# Tuning a helical minibinder against a MazG domain protein

The target is a MazG nucleotide pyrophosphohydrolase domain-containing protein from Gammaproteobacteria. The site spans its N-terminal segment, a long helix, and a later stretch of helices and loops. All structures and binding effects described here are computed, and none has been measured.

Target sequence: MQKFGLDSLRSDKYSSLESEIVKEKATTLGRAGKRLQQAVDHYYANIDGAGETHRQSLINEVTDAVWALILQREFSGFCHQNLEWITEHYDVPPEAINRMGKQPHK

Starting binder, 93 residues: MSEEKEKFEKLKEEALEILEKMAEEMKELIEKAKDKLSPADMPILLLALLEFLQSVQVFQEGSNPKKVLDRLKKSKEELEKLIKEFEEKAKKA

In the starting model, binder helix 1 lies against target F4 and S8. Helix 2 runs across target V22, A26, L29, F78 and W85, and helix 3 meets target E88, H89 and D91. Each trial mutates the parent, meaning the best design so far.

## Helices 1 and 2 against the target

Trial 1 makes K34N in binder helix 1, where the lysine has no lasting target contact. The predicted verdict is strongly detrimental, and the parent stays. The variant cannot be placed reliably on the target, a result the contacts do not explain.

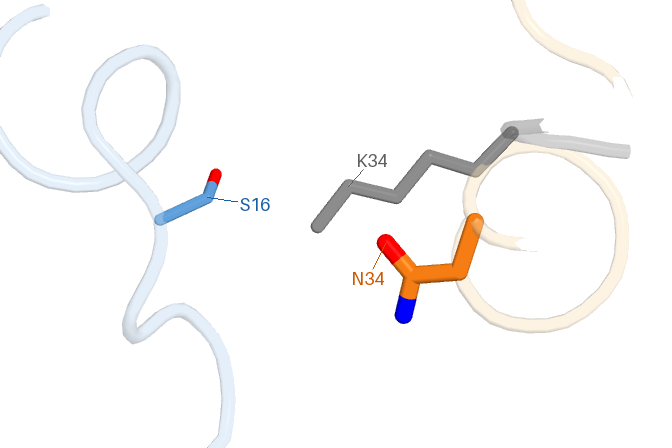
K34N near target S16, overlaid on the parent's pose, with the old side chain gray, the new one orange and target residues blue. Each close-up shows one of several predicted models, with close polar atoms joined by dashes; only those that persist from model to model count as bonds in the text.

Trial 2 makes L46F+L47Q in helix 2, where L46 rests on target V22 and L47 on target G77 and F78. In this variant, modelled binding is stronger, and it becomes the parent. Both positions keep their partners, and Q47 adds a hydrogen bond to the target G77 backbone. Elsewhere, binder S63 bonds to target D41. The amide may suit this loop by satisfying an exposed backbone group, though neither mutation is tested alone.

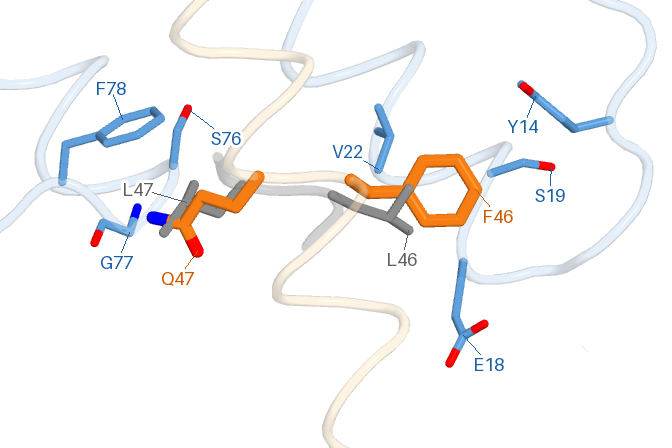
L46F+L47Q with target E18, S19, V22, G77 and F78.

Trial 3 makes Q54E in helix 2. The glutamine touches target L6, L29 and W85 and hydrogen bonds to target R73. Put simply, the binder is predicted to hold far less tightly, so the parent stays. No dependable complex emerges. A partly buried charge may be costly in this particular parent, despite the nearby arginine.

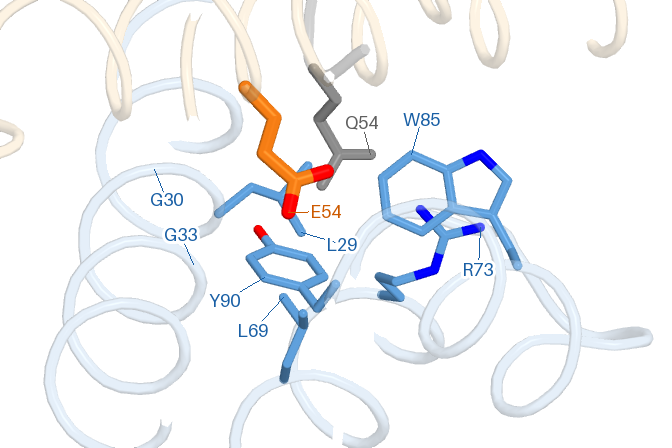
Q54E among target L29, L69, R73, W85 and Y90.

## The target's N-terminal region

Trial 4 makes E20W in helix 1, where the glutamate lies against target F4. The computed verdict is beneficial, and the mutation carries forward. W20 covers target F4, G5 and L6, and the binder shifts. Binder E17 now reaches target F4, and binder K27 reaches target S15 and S19, while helix 2 gives up contacts with target F4, G5 and G30. A broad ring probably suits this nonpolar patch better than a carboxylate does.

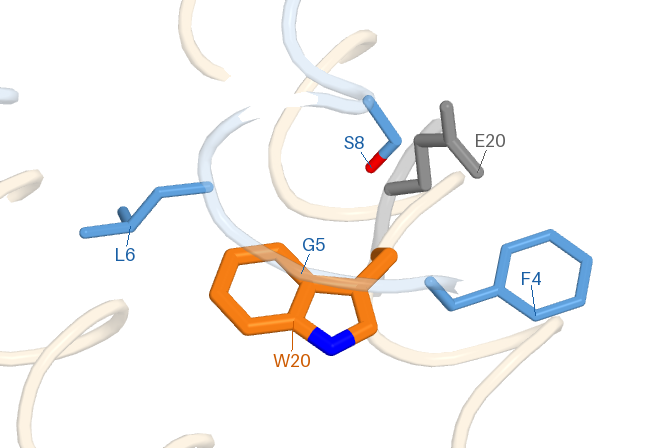
E20W beside target F4, G5, L6 and S8, with the old binder overlaid on the new pose.

Trial 5 makes E17K+Q57E+K73E, one mutation per helix. Binder E17 touches target F4, Q57 bonds to the target A26 backbone, and K73 has no regular partner on the target. In this variant, predicted binding is much weaker, and the parent stays. With no trustworthy bound structure and three charges altered, the loss cannot be assigned to one mutation.

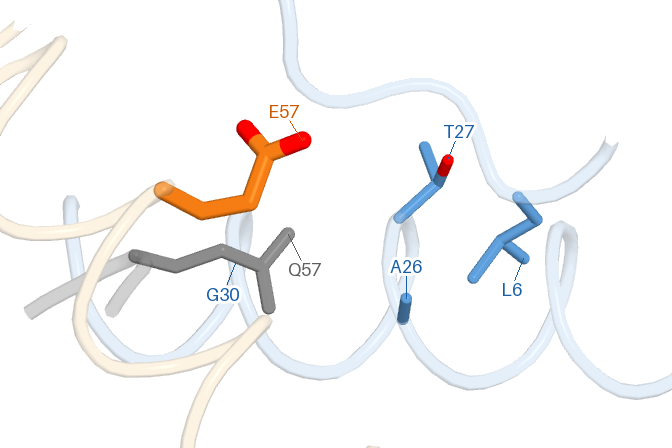
Q57E near target L6, A26, T27 and G30.

Trial 6 makes E17K+W20K in helix 1. Both original residues touch target F4, and W20 also covers target G5 and L6. In short, the binder is expected to stick less tightly, and the pair is dropped. K17 makes no lasting contact, K20 keeps only target F4, and the binder moves, breaking helix 1 contacts with target S15, S16 and S19. Losing the ring is a plausible cause, although E17K may contribute.

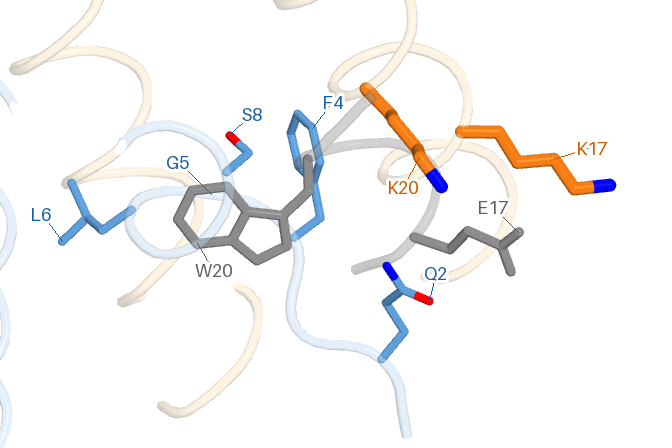
E17K+W20K with target Q2, F4, G5, L6 and S8.

Trial 7 makes M42V+K66L, in helices 2 and 3, where neither residue consistently touches the target. The prediction comes out favorable, and this variant becomes the parent. V42 only grazes target E18, and L66 still has no partner. Binder K34 gains a salt bridge to target E18, while binder K27 loses its bond to target S15. The benefit may be indirect, since the mutated side chains do so little at the interface.

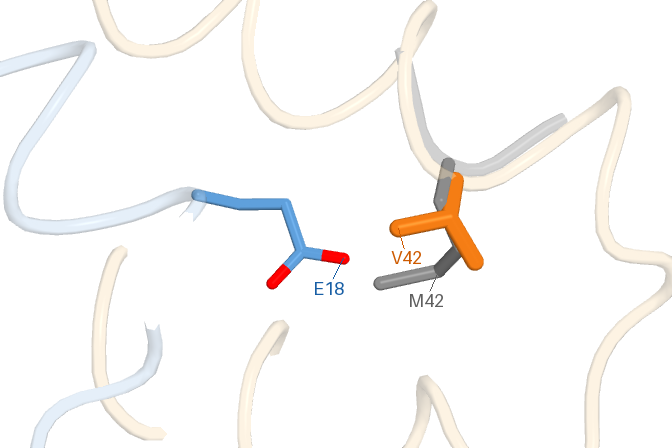
M42V near target E18.

Trial 8 makes W20Y, changing the binder ring that covers target F4, G5 and L6. Modelled binding is about as strong as in the parent, which keeps W20. Tyrosine touches the same residues, suggesting that this patch needs an aromatic surface more than tryptophan specifically.

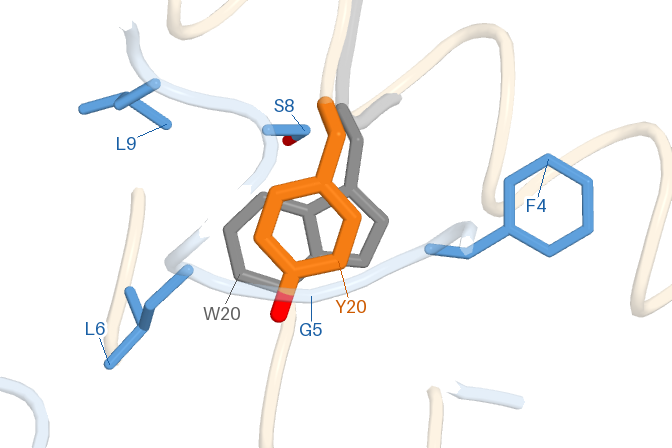
W20Y beside target F4, G5, L6, S8 and L9.

## The core around target V22 and F78

Trial 9 makes F46M+E51L+K67S. In helix 2, F46 touches target E18, S19 and V22, while E51 lies on target F78 and hydrogen bonds to target W85. In helix 3, K67 bonds to the backbone of target T87 and Y90 and pairs with target D91. Put plainly, the predicted grip is far looser, and the parent stays. No credible binding mode is found. Leucine cannot make the hydrogen bond and serine cannot make the salt bridge, but either loss, or that of the ring, could be responsible.

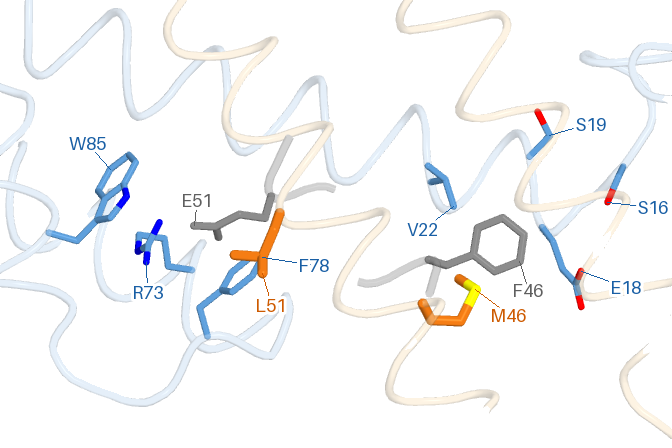
F46M+E51L with target E18, S19, V22, R73, F78 and W85.

Trial 10 makes W20N+E31Y+E51I. Binder W20 covers target F4, G5 and L6, E31 in helix 1 hydrogen bonds to target S16 and S19, and E51 meets target F78 and W85. The computed effect is severely detrimental, and nothing carries forward. The model cannot settle on a complex, perhaps because separate anchors are disturbed together. As in trial 9, binder E51 turns hydrophobic, but its share of the loss is unknown.

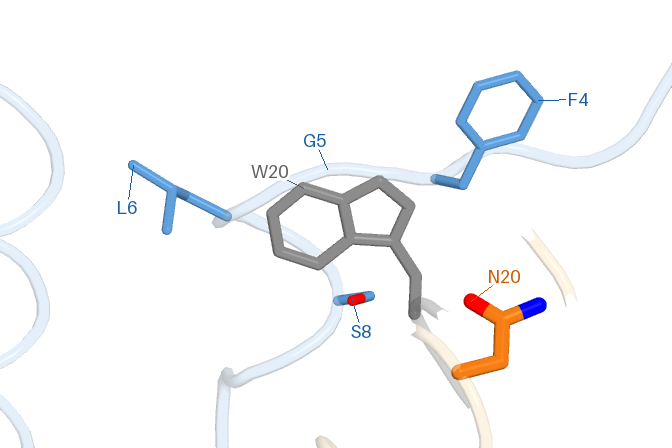
W20N near target F4, G5, L6 and S8, overlaid on the parent's pose.

Trial 11 makes L50F in helix 2, where the leucine nestles among target V22, K25, A26, L29 and F78. In the L50F variant, expected binding is far weaker, so leucine stays. The binder has no reliable placement. The pocket is probably already full, leaving no room for a larger, rigid ring.

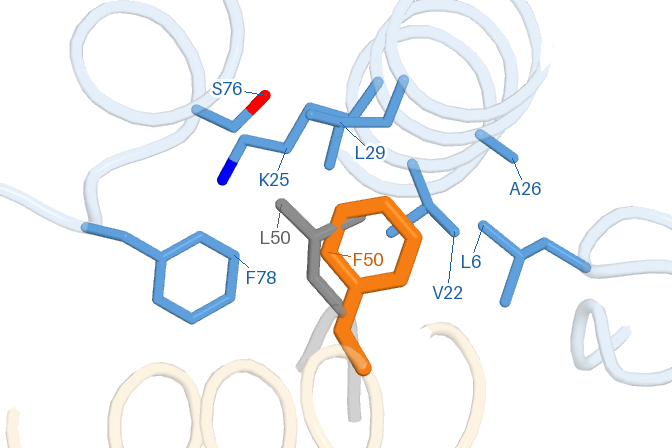
L50F among target V22, K25, A26, L29 and F78.

## Helix 3 and the length of helix 2

Trial 12 makes R71L in helix 3, where the arginine forms a salt bridge with target E88 and touches target H89. Simply put, the binder is predicted to stick more tightly, and R71L joins the parent. L71 lies against both residues, and binder K67 gains a bond to the target E88 backbone, while binder L16 leaves target F4. An exposed salt bridge may be worth less here than compact nonpolar packing.

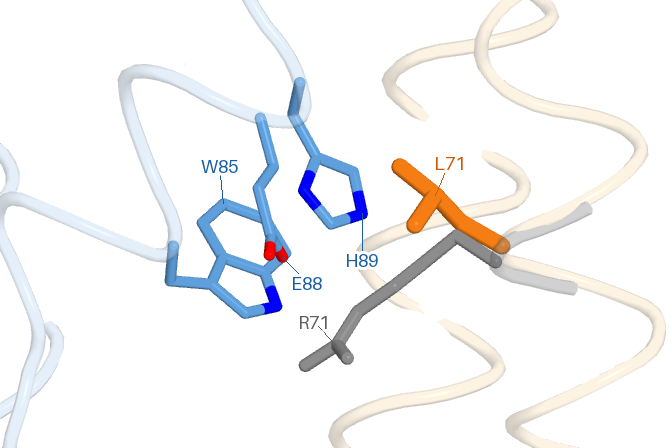
R71L with target W85, E88 and H89.

Trial 13 makes M22E+Q54E+G62T. Binder M22, in helix 1, has no lasting target contact, and G62, in a loop, brushes target Q37. Q54 touches target L29 and W85 and hydrogen bonds to target R73. The predicted verdict is beneficial, and all three carry forward. E54 keeps the packing and forms a salt bridge with target R73, while E22 and T62 add no contacts. Binder K34 also gains a bond to target S16, and binder E61 reaches target Q37.

Q54E alone fares very badly in trial 3, so its effect appears to depend on context. The intervening mutations or its two companions may let the charges pair, but no variant separates these explanations.

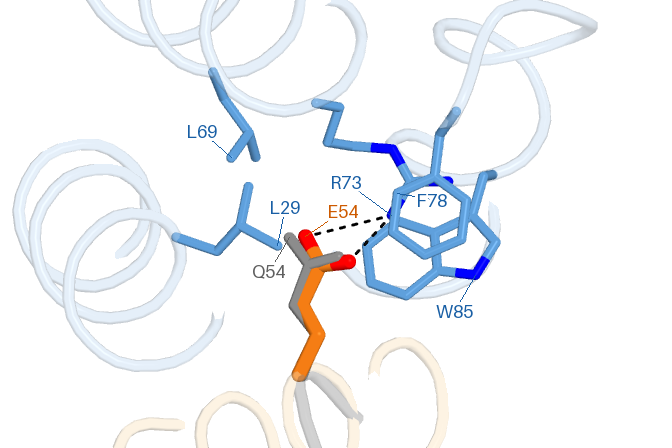
Q54E among target L29, L69, R73, F78 and W85.

Trial 14 makes E61V at the end of helix 2, where the glutamate touches target K34 and Q37. Computed binding roughly matches the parent's, and E61 stays. Valine keeps only target Q37, while binder S63 gains a hydrogen bond to target D41. This edge position seems not to require a charge.

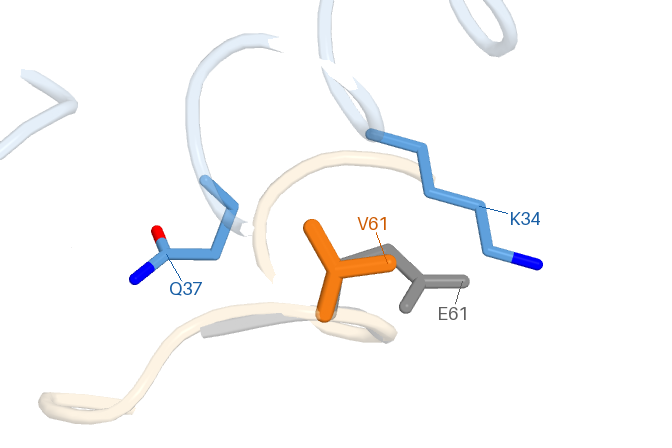
E61V beside target K34 and Q37.

Trial 15 makes L53K+N64R. Binder L53, in helix 2, sits against target L6, L9 and A26, and N64, in a loop, skims target D91. In plain terms, the binder is expected to hold much less tightly, and the parent stays. No convincing complex forms in the model. Placing lysine among nonpolar side chains is the likelier problem, though N64R is not ruled out.

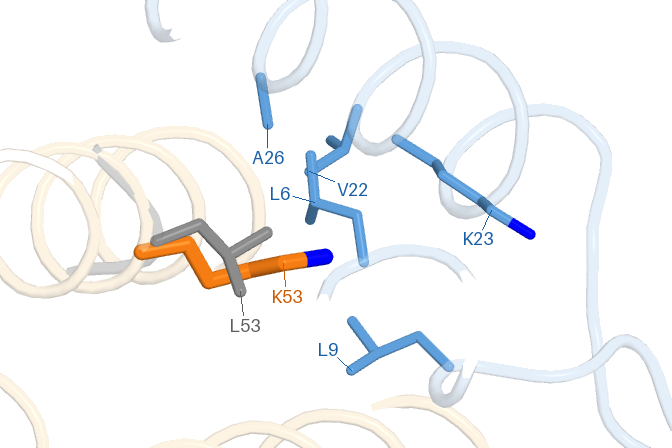
L53K near target L6, L9, V22 and A26, overlaid on the parent's pose.

Trial 16 makes F46Y+Q57E in helix 2. F46 rests on target E18, S19 and V22, while Q57 touches target L6 and G30 and bonds to the target A26 backbone. The predicted effect is inconsequential, so the parent stays. Y46 keeps the packing and adds a hydrogen bond to target S16, whereas E57 retains only target G30. A gain and a loss may cancel, or both may be minor.

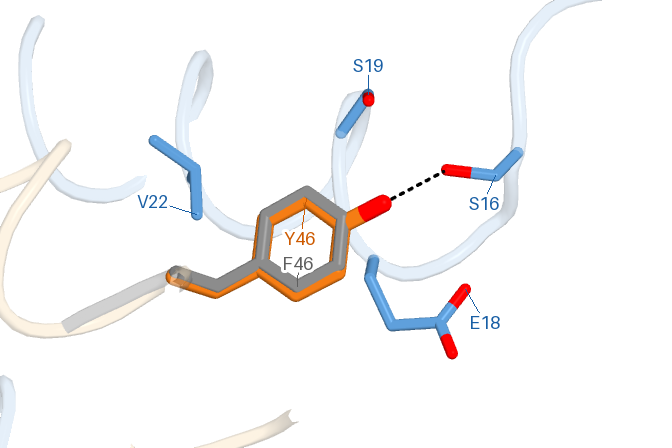
F46Y with target S16, E18, S19 and V22.

## The whole interface

The best design comes from trial 13 and carries E20W+M22E+M42V+L46F+L47Q+Q54E+G62T+K66L+R71L. It is predicted to bind far better than the starting binder, with a confidently modelled interface.

Final sequence: MSEEKEKFEKLKEEALEILWKEAEEMKELIEKAKDKLSPADVPILFQALLEFLESVQVFQETSNPLKVLDLLKKSKEELEKLIKEFEEKAKKA

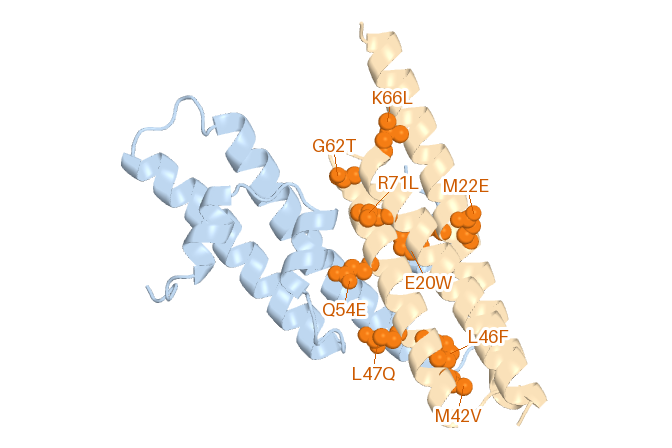
The final complex, with the target pale blue, the binder pale orange and mutated side chains as orange spheres.

The predictions favor a nonpolar core on binder helix 2, with leucine at 50 in the pocket around target L29 and F78, and leucine at 53 against target L6, L9 and A26. They favor tryptophan or tyrosine at binder position 20, over target F4 to L6, and leucine at 71, beside target E88 and H89. An aromatic at binder position 46 and glutamine at 47 also fit, though they are supported only as a pair.

Around this core, the favored model pairs binder E31 with target S16 and S19, binder K34 with target E18, binder E51 with target W85, and binder K67 with target D91. Binder position 54 meets target R73 through glutamine or, in a suitable background, glutamate. The predictions argue directly against phenylalanine at binder position 50 and asparagine at 34. From combined mutations, and so less certainly, they also discourage lysine at 17 or 53, losing the ring at 20, and a hydrophobic side chain at 51.